# Fitting an antibody to a bacterial metal-sulfur cluster assembly factor

How can an antibody grip a surface where oily side chains lie among charged groups and exposed backbone? Covering nonpolar groups is favorable, but a polar group stripped of water needs a new partner. The helices and loops of this site on a bacterial metal-sulfur cluster assembly factor pose that problem. All structures and outcomes here are a model's predictions, plausible but untested by experiment.

Target sequence: MLTREVVVEALEDCYDPEIPVNIVDLGLVYDVRLDGTKVEVDFTLTAPGCGMAYVIRDDIHAKLSAIEGVSDVVVNIVWEPAWTPDRMSENARKALGFG

Starting antibody Fv: VH: EVHLQQSGPELVKPGASVKMSCKTSGYMIQLQVIHWMKQSHGKSLEWIGGINIKNGGTTYNQKFKVRATLTVGRSSSTAYMDLRSLTSEDSAVYYCVRSITFIGDFFDVWGAGTTVTVSS VL: DIVLTQSPGSLTVSLGQRATISCRASESLYGYGIQYLHWYQQKPGQSPKLLIYRASHLFFGIPARFNGSGSGTDFALTINPVEADDVATYFCQQERKYPITFGGGTKLEIK

In silico complex, binder last:
């Protein structure tokens, strides 16, 4: 039973190694696409350009590949639109002291 | 809630040094960069430098680098600024402010300021 | 260093009117899809307070009557309608390049 909710739940276990807030709560996941057993994810970074992109991509790929019923995973790094703090969940904002 | 508690006012003579403190408290303090700003009376703000709370890494405005030293007491969550060789032009309010490493250098939490008066 | 020039140095408006404050940068503040320009309010005897980040994003808890606009080298802060609580000095700040720099400030008064 592969659903968007199952994929998002797995993504909530993915992190930038330097940031103790998951990539979903940070608002880094821009799109999740399902085609049968194939999963495609677009994600971004909080700041442009760096080696952390591939660390995070590989973490996403590993976690989604472990989902029962997934046959293929494509993880795309996207740079547009640029990430802004407005994309963070309320829980992430509170954890960072924004209110 | 994030708070920045600054040390009290300083009255010093020309040529002296002053060391002021900024204690941070609240959530995820290890992601914070503490910056120091100078504001002379009735004037704008000048950025002195910043220090990463987690690793002590510093960035300085070259204008201040010879006379200012930023340090951190990680166990006490306190940032320090040591200003040396003071003149009357250093009389100002000095603010500490925080930013979050992965977000950028806009400053949402400010200390109340430390007033330094250099008497002639 | 990037110089930020604010205009006017001071302005006086009536309650309920619009106030517009300009900030011009000596070089572009744009990079990687981001405008690295921020706005602060400072009331007499108080620390500055963040209003707008990245040119146009309202900081959490700030009233919607504050609005930021502009790109590249030309930016504006608009307050509409102006309320009595808005009597303050307003500063722009850039983080596009070190050293971080601030504008000279604009005093807002109400007649």
């Amino acid at each position: 039973m592969l659903t968007r909710e199952v994929v998002v739940e797995a993504l909530e276990d993915c992190y930038d190694p330097e940031i103790p807030v998951n990539i979903v709560d940070l608002g880094l996941v821009y799109d999740v696409r399902l085609d049968g057993t194939k999963v495609e994810v677009d994600f971004t970074l909080t700041a442009p350009g760096c080696g952390m992109a591939y660390v995070i991509r590989d973490d996403i790929h590993a976690k989604l590949s472990a989902i029962e019923g997934v046959s293929d995973v494509v993880v795309n790094i996207v740079w547009e639109p640029a990430w802004t703090p407005d994309r963070m969940s309320e829980n992430a904002r509170k954890a960072l002291g924004f209110g | 809630e994030v708070h920045l508690q600054q040390s009290g006012p300083e009255l010093v003579k020309p040529g002296a040094s002053v060391k002021m403190s900024c204690k941070t408290s609240g959530y995820m303090i290890q992601l914070q960069v503490i910056h120091w700003m100078k504001q002379s009376h009735g004037k704008s703000l000048e950025w002195i430098g910043g220090i990463n709370i987690k690793n002590g890494g510093t960035t300085y405005n070259q204008k201040f680098k010879v006379r200012a030293t930023l340090t951190v007491g990680r166990s006490s969550s306190t940032a320090y600024m040591d200003l040396r060789s003071l003149t009357s032009e250093d009389s100002a309010v000095y603010y500490c402010v925080r930013s979050i490493t992965f977000i950028g250098d806009f400053f949402d939490v400010w200390g109340a300021g430390t007033t330094v008066t250099v008497s002639s | 260093d990037i110089v930020l020039t604010q205009s006017p140095g001071s302005l006086t408006v009536s309650l309920g009117q619009r106030a517009t404050i300009s900030c011009r940068a000596s070089e572009s503040l744009y990079g990687y899809g981001i405008q690295y320009l921020h706005w602060y309010q400072q009331k007499p005897g108080q620390s500055p307070k963040l209003l707008i980040y990245r040119a146009s994003h309202l900081f959490f808890g700030i009233p919607a009557r504050f609005n930021g606009s502009g790109s590249g080298t030309d930016f504006a802060l608009t307050i509409n309608p102006v309320e009595a609580d808005d009597v303050a000095t307003y500063f722009c700040q850039q983080e596009r390049k070190y050293p971080i720099t601030f504008g000279g400030g604009t005093k807002l008064e109400i007649k």

H: and L: mark the antibody's heavy and light chains, and unprefixed residues belong to the target. Numbering is sequential along each chain. Each variant is compared with the working design, the best so far, initially the starting antibody.

## Variant 1

Problem. What happens with glutamine in place of H:Leu31 (CDR-H1), threonine in place of H:Ile100 (CDR-H3) and aspartate in place of L:Gly33 (CDR-L1)?

Solution. Predicted binding is greatly reduced. H:Leu31 originally rests against Pro20 and H:Ile100 against Leu96 and Phe98, while L:Gly33 grazes Ala82. The variant cannot be placed reliably. Polar groups probably suit these nonpolar partners poorly.

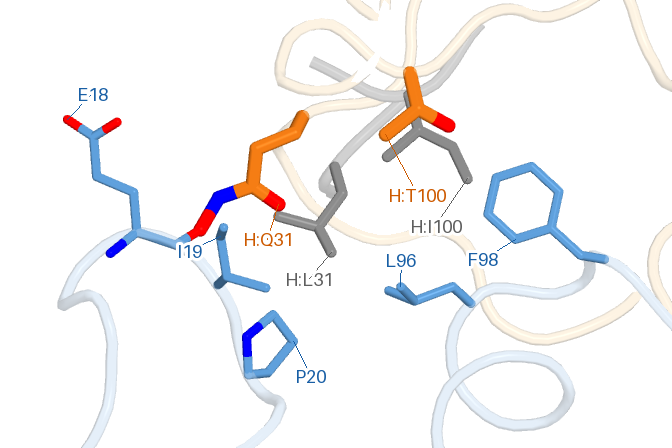
Glutamine in place of H:Leu31 and threonine in place of H:Ile100 near Pro20, Leu96 and Phe98, with old side chains gray, new ones orange and target residues blue. Throughout, dashed lines are the polar contacts of just the one model drawn; the text counts only contacts that most of the models share.

## Variant 2

Problem. How does CDR-H3 fare with serine in place of H:Ile100 and asparagine in place of H:Phe102?

Solution. The variant comes out far behind in the prediction, with no dependable binding geometry. H:Phe102 normally nestles among Ile19, Leu26, Thr46 and Leu96, its backbone hydrogen-bonded to Thr46. Making both residues smaller and polar likely sacrifices hydrophobic burial.

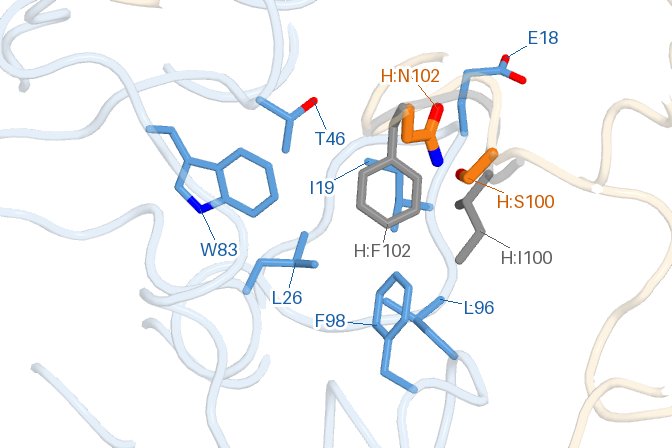
Serine in place of H:Ile100 and asparagine in place of H:Phe102, overlaid on the earlier pose near Ile19, Leu26, Leu96 and Phe98.

## Variant 3

Problem. What follows from leucine in place of both L:Tyr32 and L:Ile34 in CDR-L1?

Solution. Predicted binding is reduced. The leucines keep the respective contacts with Pro48 and Ala82, so contacts alone do not explain the loss.

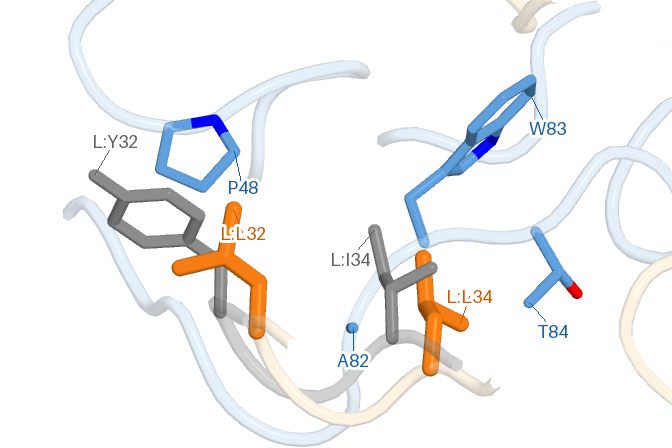
Leucine in place of L:Tyr32 and L:Ile34, beside Pro48 and Ala82.

## Variant 4

Problem. Consider arginine in place of H:Tyr27 (CDR-H1), methionine in place of H:Phe106 (CDR-H3) and tyrosine in place of L:Phe59 (CDR-L2). What results?

Solution. Predicted binding is improved, and this becomes the working design. L:Tyr59 retains the contact with Phe98, reaches Gly99 and hydrogen-bonds to its backbone. H:Met106 meets Phe98 where phenylalanine met Pro85, H:Arg27 only brushes Ala95, and H:Phe102 gains contact with Trp83. The new bond and fuller coverage of Phe98 may both help, though neither is isolated.

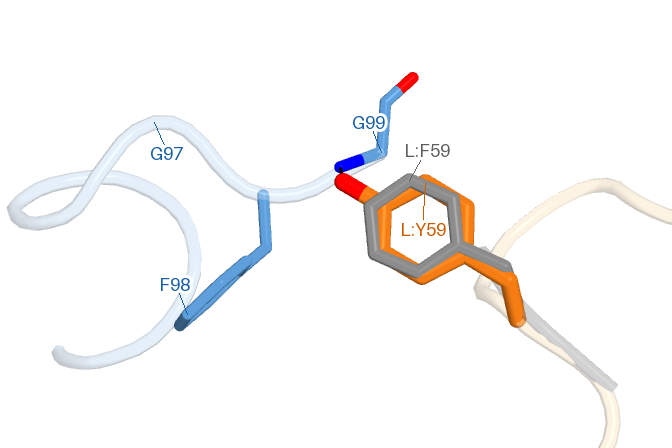
Tyrosine in place of L:Phe59, beside Phe98 and Gly99.

## Variant 5

Problem. What is the effect of serine in place of L:Tyr53 (framework) and tyrosine in place of L:Phe60 (CDR-L2)?

Solution. The pair comes out behind in the prediction. Serine gives up L:Tyr53's contact with Pro85 and its hydrogen bond to the Asp86 backbone. L:Tyr60 stays against Arg93 and Phe98, trading packing at Pro85 and Asp86 for a Pro85 backbone bond and contact with Gly99. That exchange may not repay what the short serine loses.

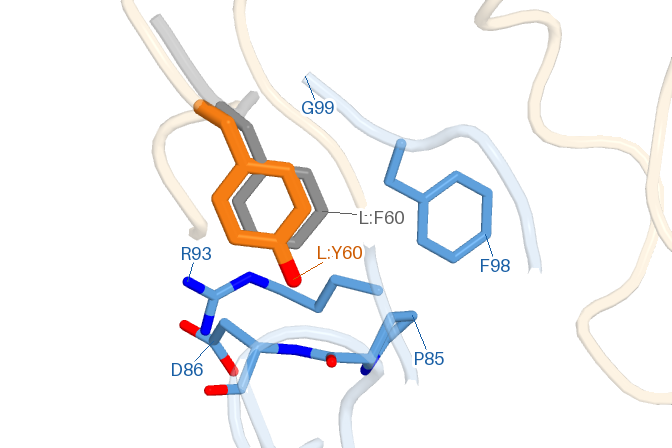
Tyrosine in place of L:Phe60, near Pro85, Arg93 and Phe98.

## Variant 6

Problem. How does the design respond to tyrosine in place of H:Met28 (CDR-H1), phenylalanine in place of H:Ile100 and glycine in place of L:Phe60?

Solution. Predicted binding is reduced. H:Tyr28 keeps Pro20, Ala95 and Leu96 but loses Val21, and H:Phe100 meets Leu96 instead of Phe98. L:Gly60 makes a backbone bond with Gly99 but abandons Pro85, Asp86, Arg93 and Phe98. Losing that ring plausibly costs more than neighboring residues recover at Pro85 and Phe98.

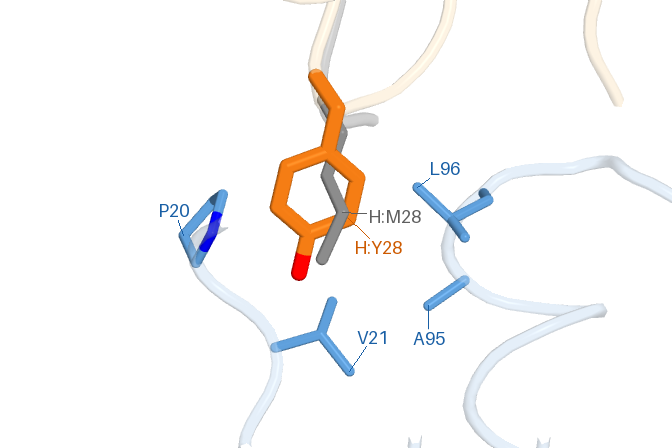
Tyrosine in place of H:Met28, near Pro20, Val21, Ala95 and Leu96.

## Variant 7

Problem. What about leucine in place of H:Ile103 (CDR-H3), glutamine in place of L:Tyr59 and glycine in place of L:Phe60?

Solution. In the prediction, this variant falls behind. Leucine preserves the contacts with Trp83, Pro85 and Phe98. However, glutamine loses the Gly99 bond, glycine merely skims Gly99, and H:Phe102's backbone bond to Thr46 disappears. Stripping the rings from CDR-L2 is a likely cause.

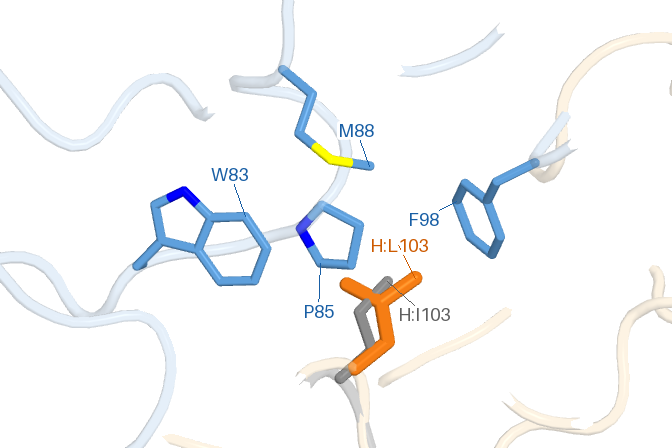
Leucine in place of H:Ile103, near Trp83, Pro85 and Phe98.

## Variant 8

Problem. Take alanine in place of H:Arg98 (CDR-H3), phenylalanine in place of L:Ile34 and tyrosine in place of L:Phe60. How do they fare?

Solution. Predicted binding is sharply reduced, and the complex has no trustworthy arrangement. H:Arg98 had hydrogen-bonded to the backbone of Leu96 and Gly97, which an alanine side chain cannot do. The other substitutions may contribute, including the added bulk where L:Ile34 grazed Pro48 and Ala82.

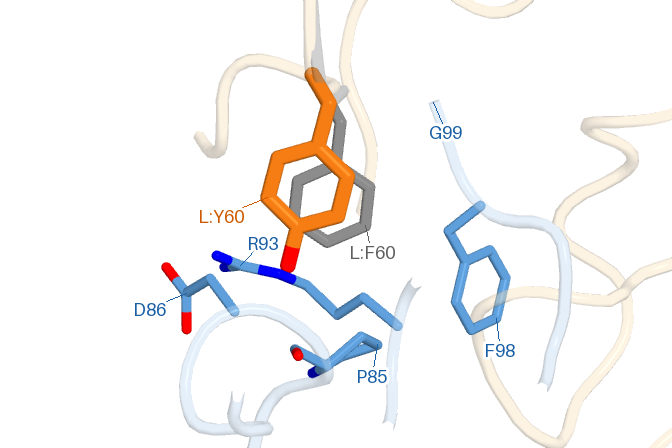
Tyrosine in place of L:Phe60, overlaid on the earlier pose near Pro85, Arg93 and Phe98.

## Variant 9

Problem. What comes of isoleucine in place of H:Arg98, methionine in place of L:Tyr32 and asparagine in place of L:Tyr53?

Solution. The combination lands far behind in the prediction. Its new contacts are uncertain, but it removes arginine's hydrogen-bond donors and the rings that covered Pro48 and Pro85. Disturbing these separate footholds together may leave too little support.

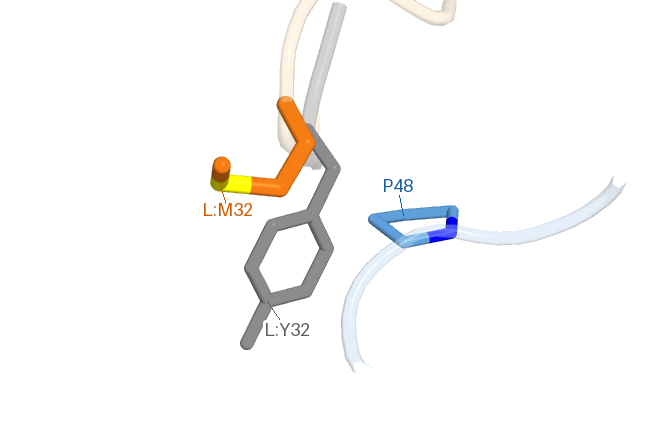
Methionine in place of L:Tyr32, overlaid on the earlier pose beside Pro48.

## Variant 10

Problem. Suppose CDR-H3 carries leucine in place of H:Arg98, valine in place of H:Ile100 and tryptophan in place of H:Met106. What happens?

Solution. Predicted binding is greatly reduced, leaving the antibody's placement unresolved. Leucine cannot reproduce arginine's bonds, while the other substitutions shrink one neighbor of Phe98 and enlarge another. Hydrophobicity alone appears insufficient here.

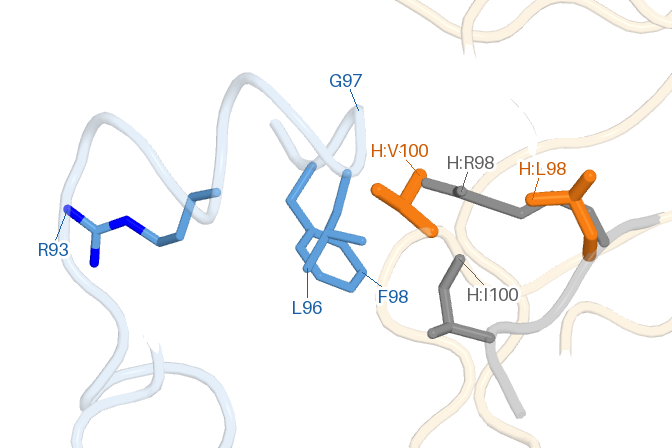
Leucine in place of H:Arg98 and valine in place of H:Ile100, overlaid on the earlier pose near Leu96, Gly97 and Phe98.

## Variant 11

Problem. What results from proline in place of H:Phe102, serine in place of H:Asp108 (CDR-H3) and glutamate in place of L:Tyr59?

Solution. The prediction puts this variant far behind, without a reliable pose. Proline lacks both the aromatic ring that sat against Ile19 and Leu26 and a backbone NH, and it may distort the loop. Both other replaced residues touched Phe98, so the damage could be shared.

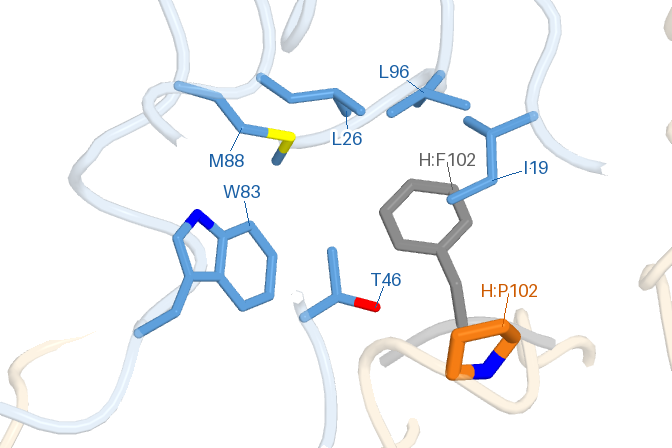
Proline in place of H:Phe102, overlaid on the earlier pose near Ile19, Leu26, Thr46 and Trp83.

## Variant 12

Problem. How does histidine in place of H:Phe102 fare alongside alanine in place of L:Arg54 and glycine in place of L:His57, both in CDR-L2?

Solution. Predicted binding is strongly reduced. H:His102 keeps the backbone bond to Thr46 but exchanges the hydrophobic contacts for a hydrogen bond to Glu18. The light chain loses a bond to the Trp83 backbone and contact with Thr84. The new polar interaction apparently cannot offset these losses.

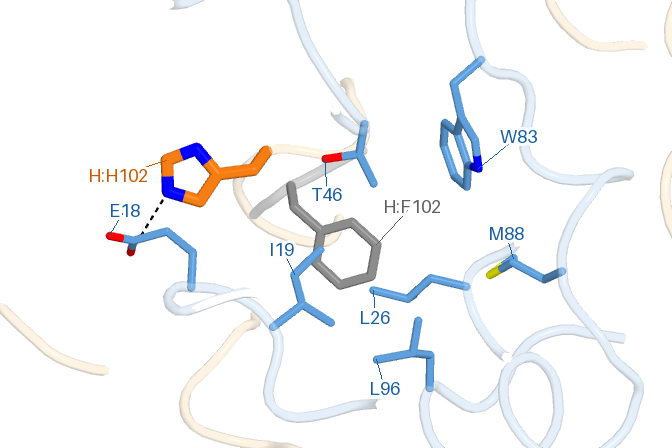
Histidine in place of H:Phe102, near Glu18, Ile19 and Thr46.

## Variant 13

Problem. What follows from phenylalanine in place of H:Arg98, threonine in place of L:Gly33 and leucine in place of L:Tyr53?

Solution. This set comes out far behind in the prediction, and its position on the target is unclear. Phenylalanine and leucine cannot supply the former side-chain bonds to the backbone of Leu96, Gly97 and Asp86, which plausibly matters. Threonine also adds bulk near Ala82.

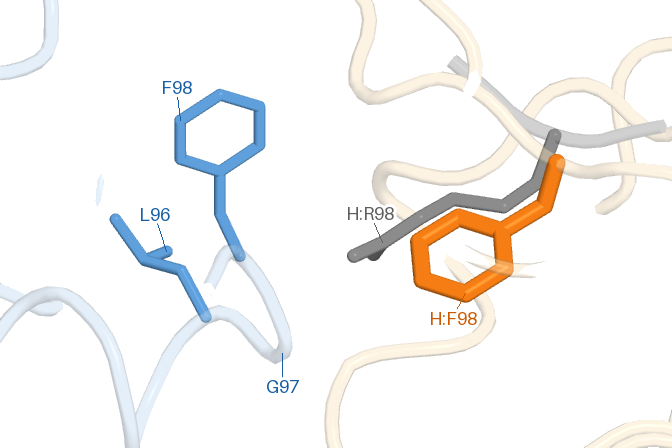
Phenylalanine in place of H:Arg98, near Leu96, Gly97 and Phe98.

## Variant 14

Problem. What is the effect of serine in place of H:Phe102 and asparagine in place of H:Asp108?

Solution. Predicted binding is reduced. Serine loses the ring's packing, keeps the backbone bond to Thr46 and bonds to Glu18. H:Asn108 trades contact with Phe98 for a bond to the Gly97 backbone, while H:Leu31 and H:Ile103 now reach Ile19. These compensations may explain why the loss is milder than in the earlier variants lacking H:Phe102.

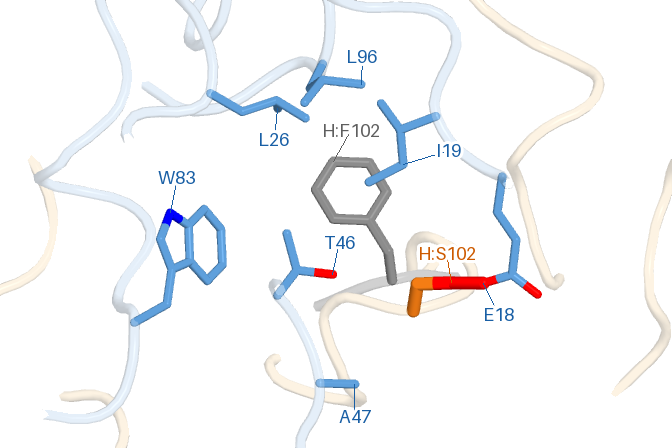
Serine in place of H:Phe102, near Glu18, Ile19 and Thr46.

## Variant 15

Problem. What happens with serine in place of H:Val109 (CDR-H3) and tryptophan in place of L:Phe60?

Solution. The pair comes out ahead in the prediction, and both substitutions enter the working design. Serine gives up only a glancing contact with Gly97. Tryptophan meets the same Pro85, Asp86, Arg93 and Phe98 as phenylalanine. Its larger ring may cover them more fully, although its effect cannot be separated from serine's.

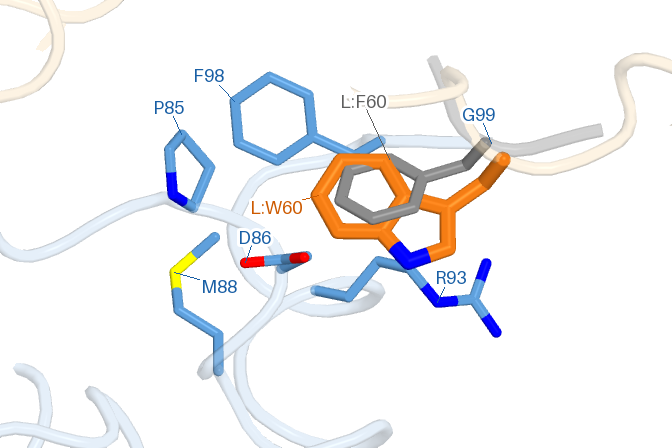
Tryptophan in place of L:Phe60, near Pro85, Asp86, Arg93 and Phe98.

## Variant 16

Problem. Consider phenylalanine in place of L:Tyr32, asparagine in place of L:Gly33 and phenylalanine in place of L:Trp60. What results?

Solution. Predicted binding is reduced. L:Phe32 still meets Pro48 and L:Asn33 reaches Glu80, but L:Phe60 loses Pro85. Also gone are L:His57's bond to Asp86 and the packing of H:Ile100 against Phe98 and L:Tyr59 against Gly99. This fits a benefit from tryptophan without isolating it.

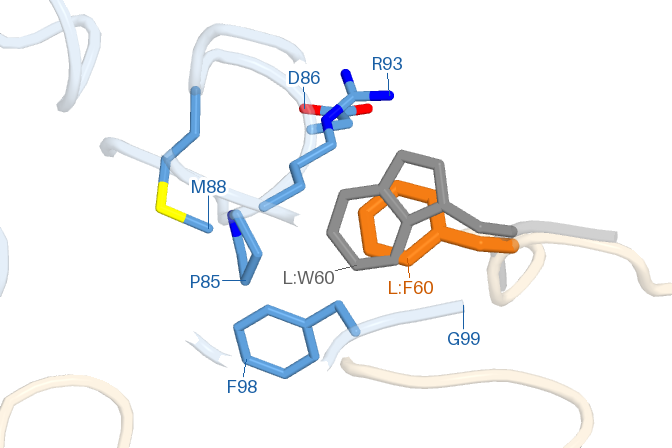
Phenylalanine in place of L:Trp60, near Pro85, Arg93 and Phe98.

## Variant 17

Problem. How does the design respond to isoleucine in place of H:Met28, tryptophan in place of H:Gln32 (CDR-H1) and glutamate in place of H:Asn52 (CDR-H2)?

Solution. Predicted binding is improved, and all three substitutions are kept. H:Ile28 retains Pro20 and Ala95 but loses Val21 and Leu96, and the other two positions have no persistent target contact before or after. H:Val2 gains Gly97, while H:Leu31 loses Pro20 and H:Phe102 loses its backbone bond to Thr46. These contacts do not explain the gain.

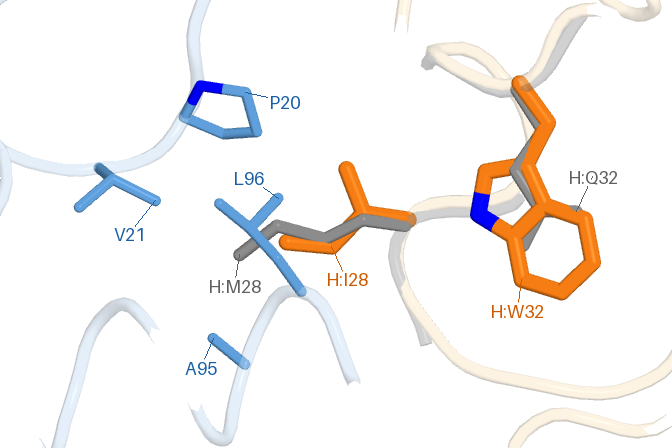
Isoleucine in place of H:Met28 and tryptophan in place of H:Gln32, shown with Pro20, Val21, Ala95 and Leu96.

## What this target wants

Variant 17 is the best overall, far ahead of the start in the prediction. It combines the substitutions of variants 4, 15 and 17.

Final sequence: VH: EVHLQQSGPELVKPGASVKMSCKTSGRIIQLWVIHWMKQSHGKSLEWIGGIEIKNGGTTYNQKFKVRATLTVGRSSSTAYMDLRSLTSEDSAVYYCVRSITFIGDMFDSWGAGTTVTVSS VL: DIVLTQSPGSLTVSLGQRATISCRASESLYGYGIQYLHWYQQKPGQSPKLLIYRASHLYWGIPARFNGSGSGTDFALTINPVEADDVATYFCQQERKYPITFGGGTKLEIK

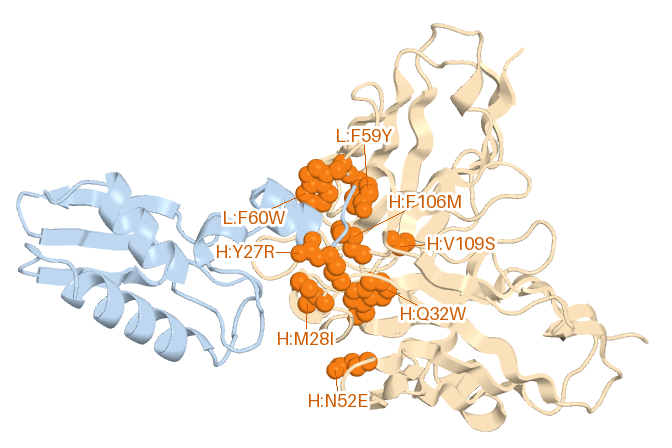
The final complex, with the target pale blue, the antibody pale orange and side chains that differ from the start as orange spheres.

Because substitutions always come in groups, preferences at single positions are inferences. The predictions favor a hydrophobic CDR-H3, with the ring of H:Phe102 among Ile19, Leu26, Thr46, Trp83 and Leu96, and the nonaromatic H:Ile100, H:Ile103 and H:Met106 around Phe98. On the light chain they favor aromatic side chains: L:Tyr32 over Pro48 and the broad L:Trp60 across Pro85, Asp86, Arg93 and Phe98.

They also favor side chains that hydrogen-bond to exposed target backbone: H:Arg98 to Leu96 and Gly97, L:Arg54 to Trp83, L:Tyr53 to Asp86 and L:Tyr59 to Gly99. They argue against nonpolar replacements for H:Arg98, polar replacements for H:Ile100 or H:Phe102, and removing the light chain's contacting rings. A new hydrogen bond looks most useful here when the packing around it is preserved.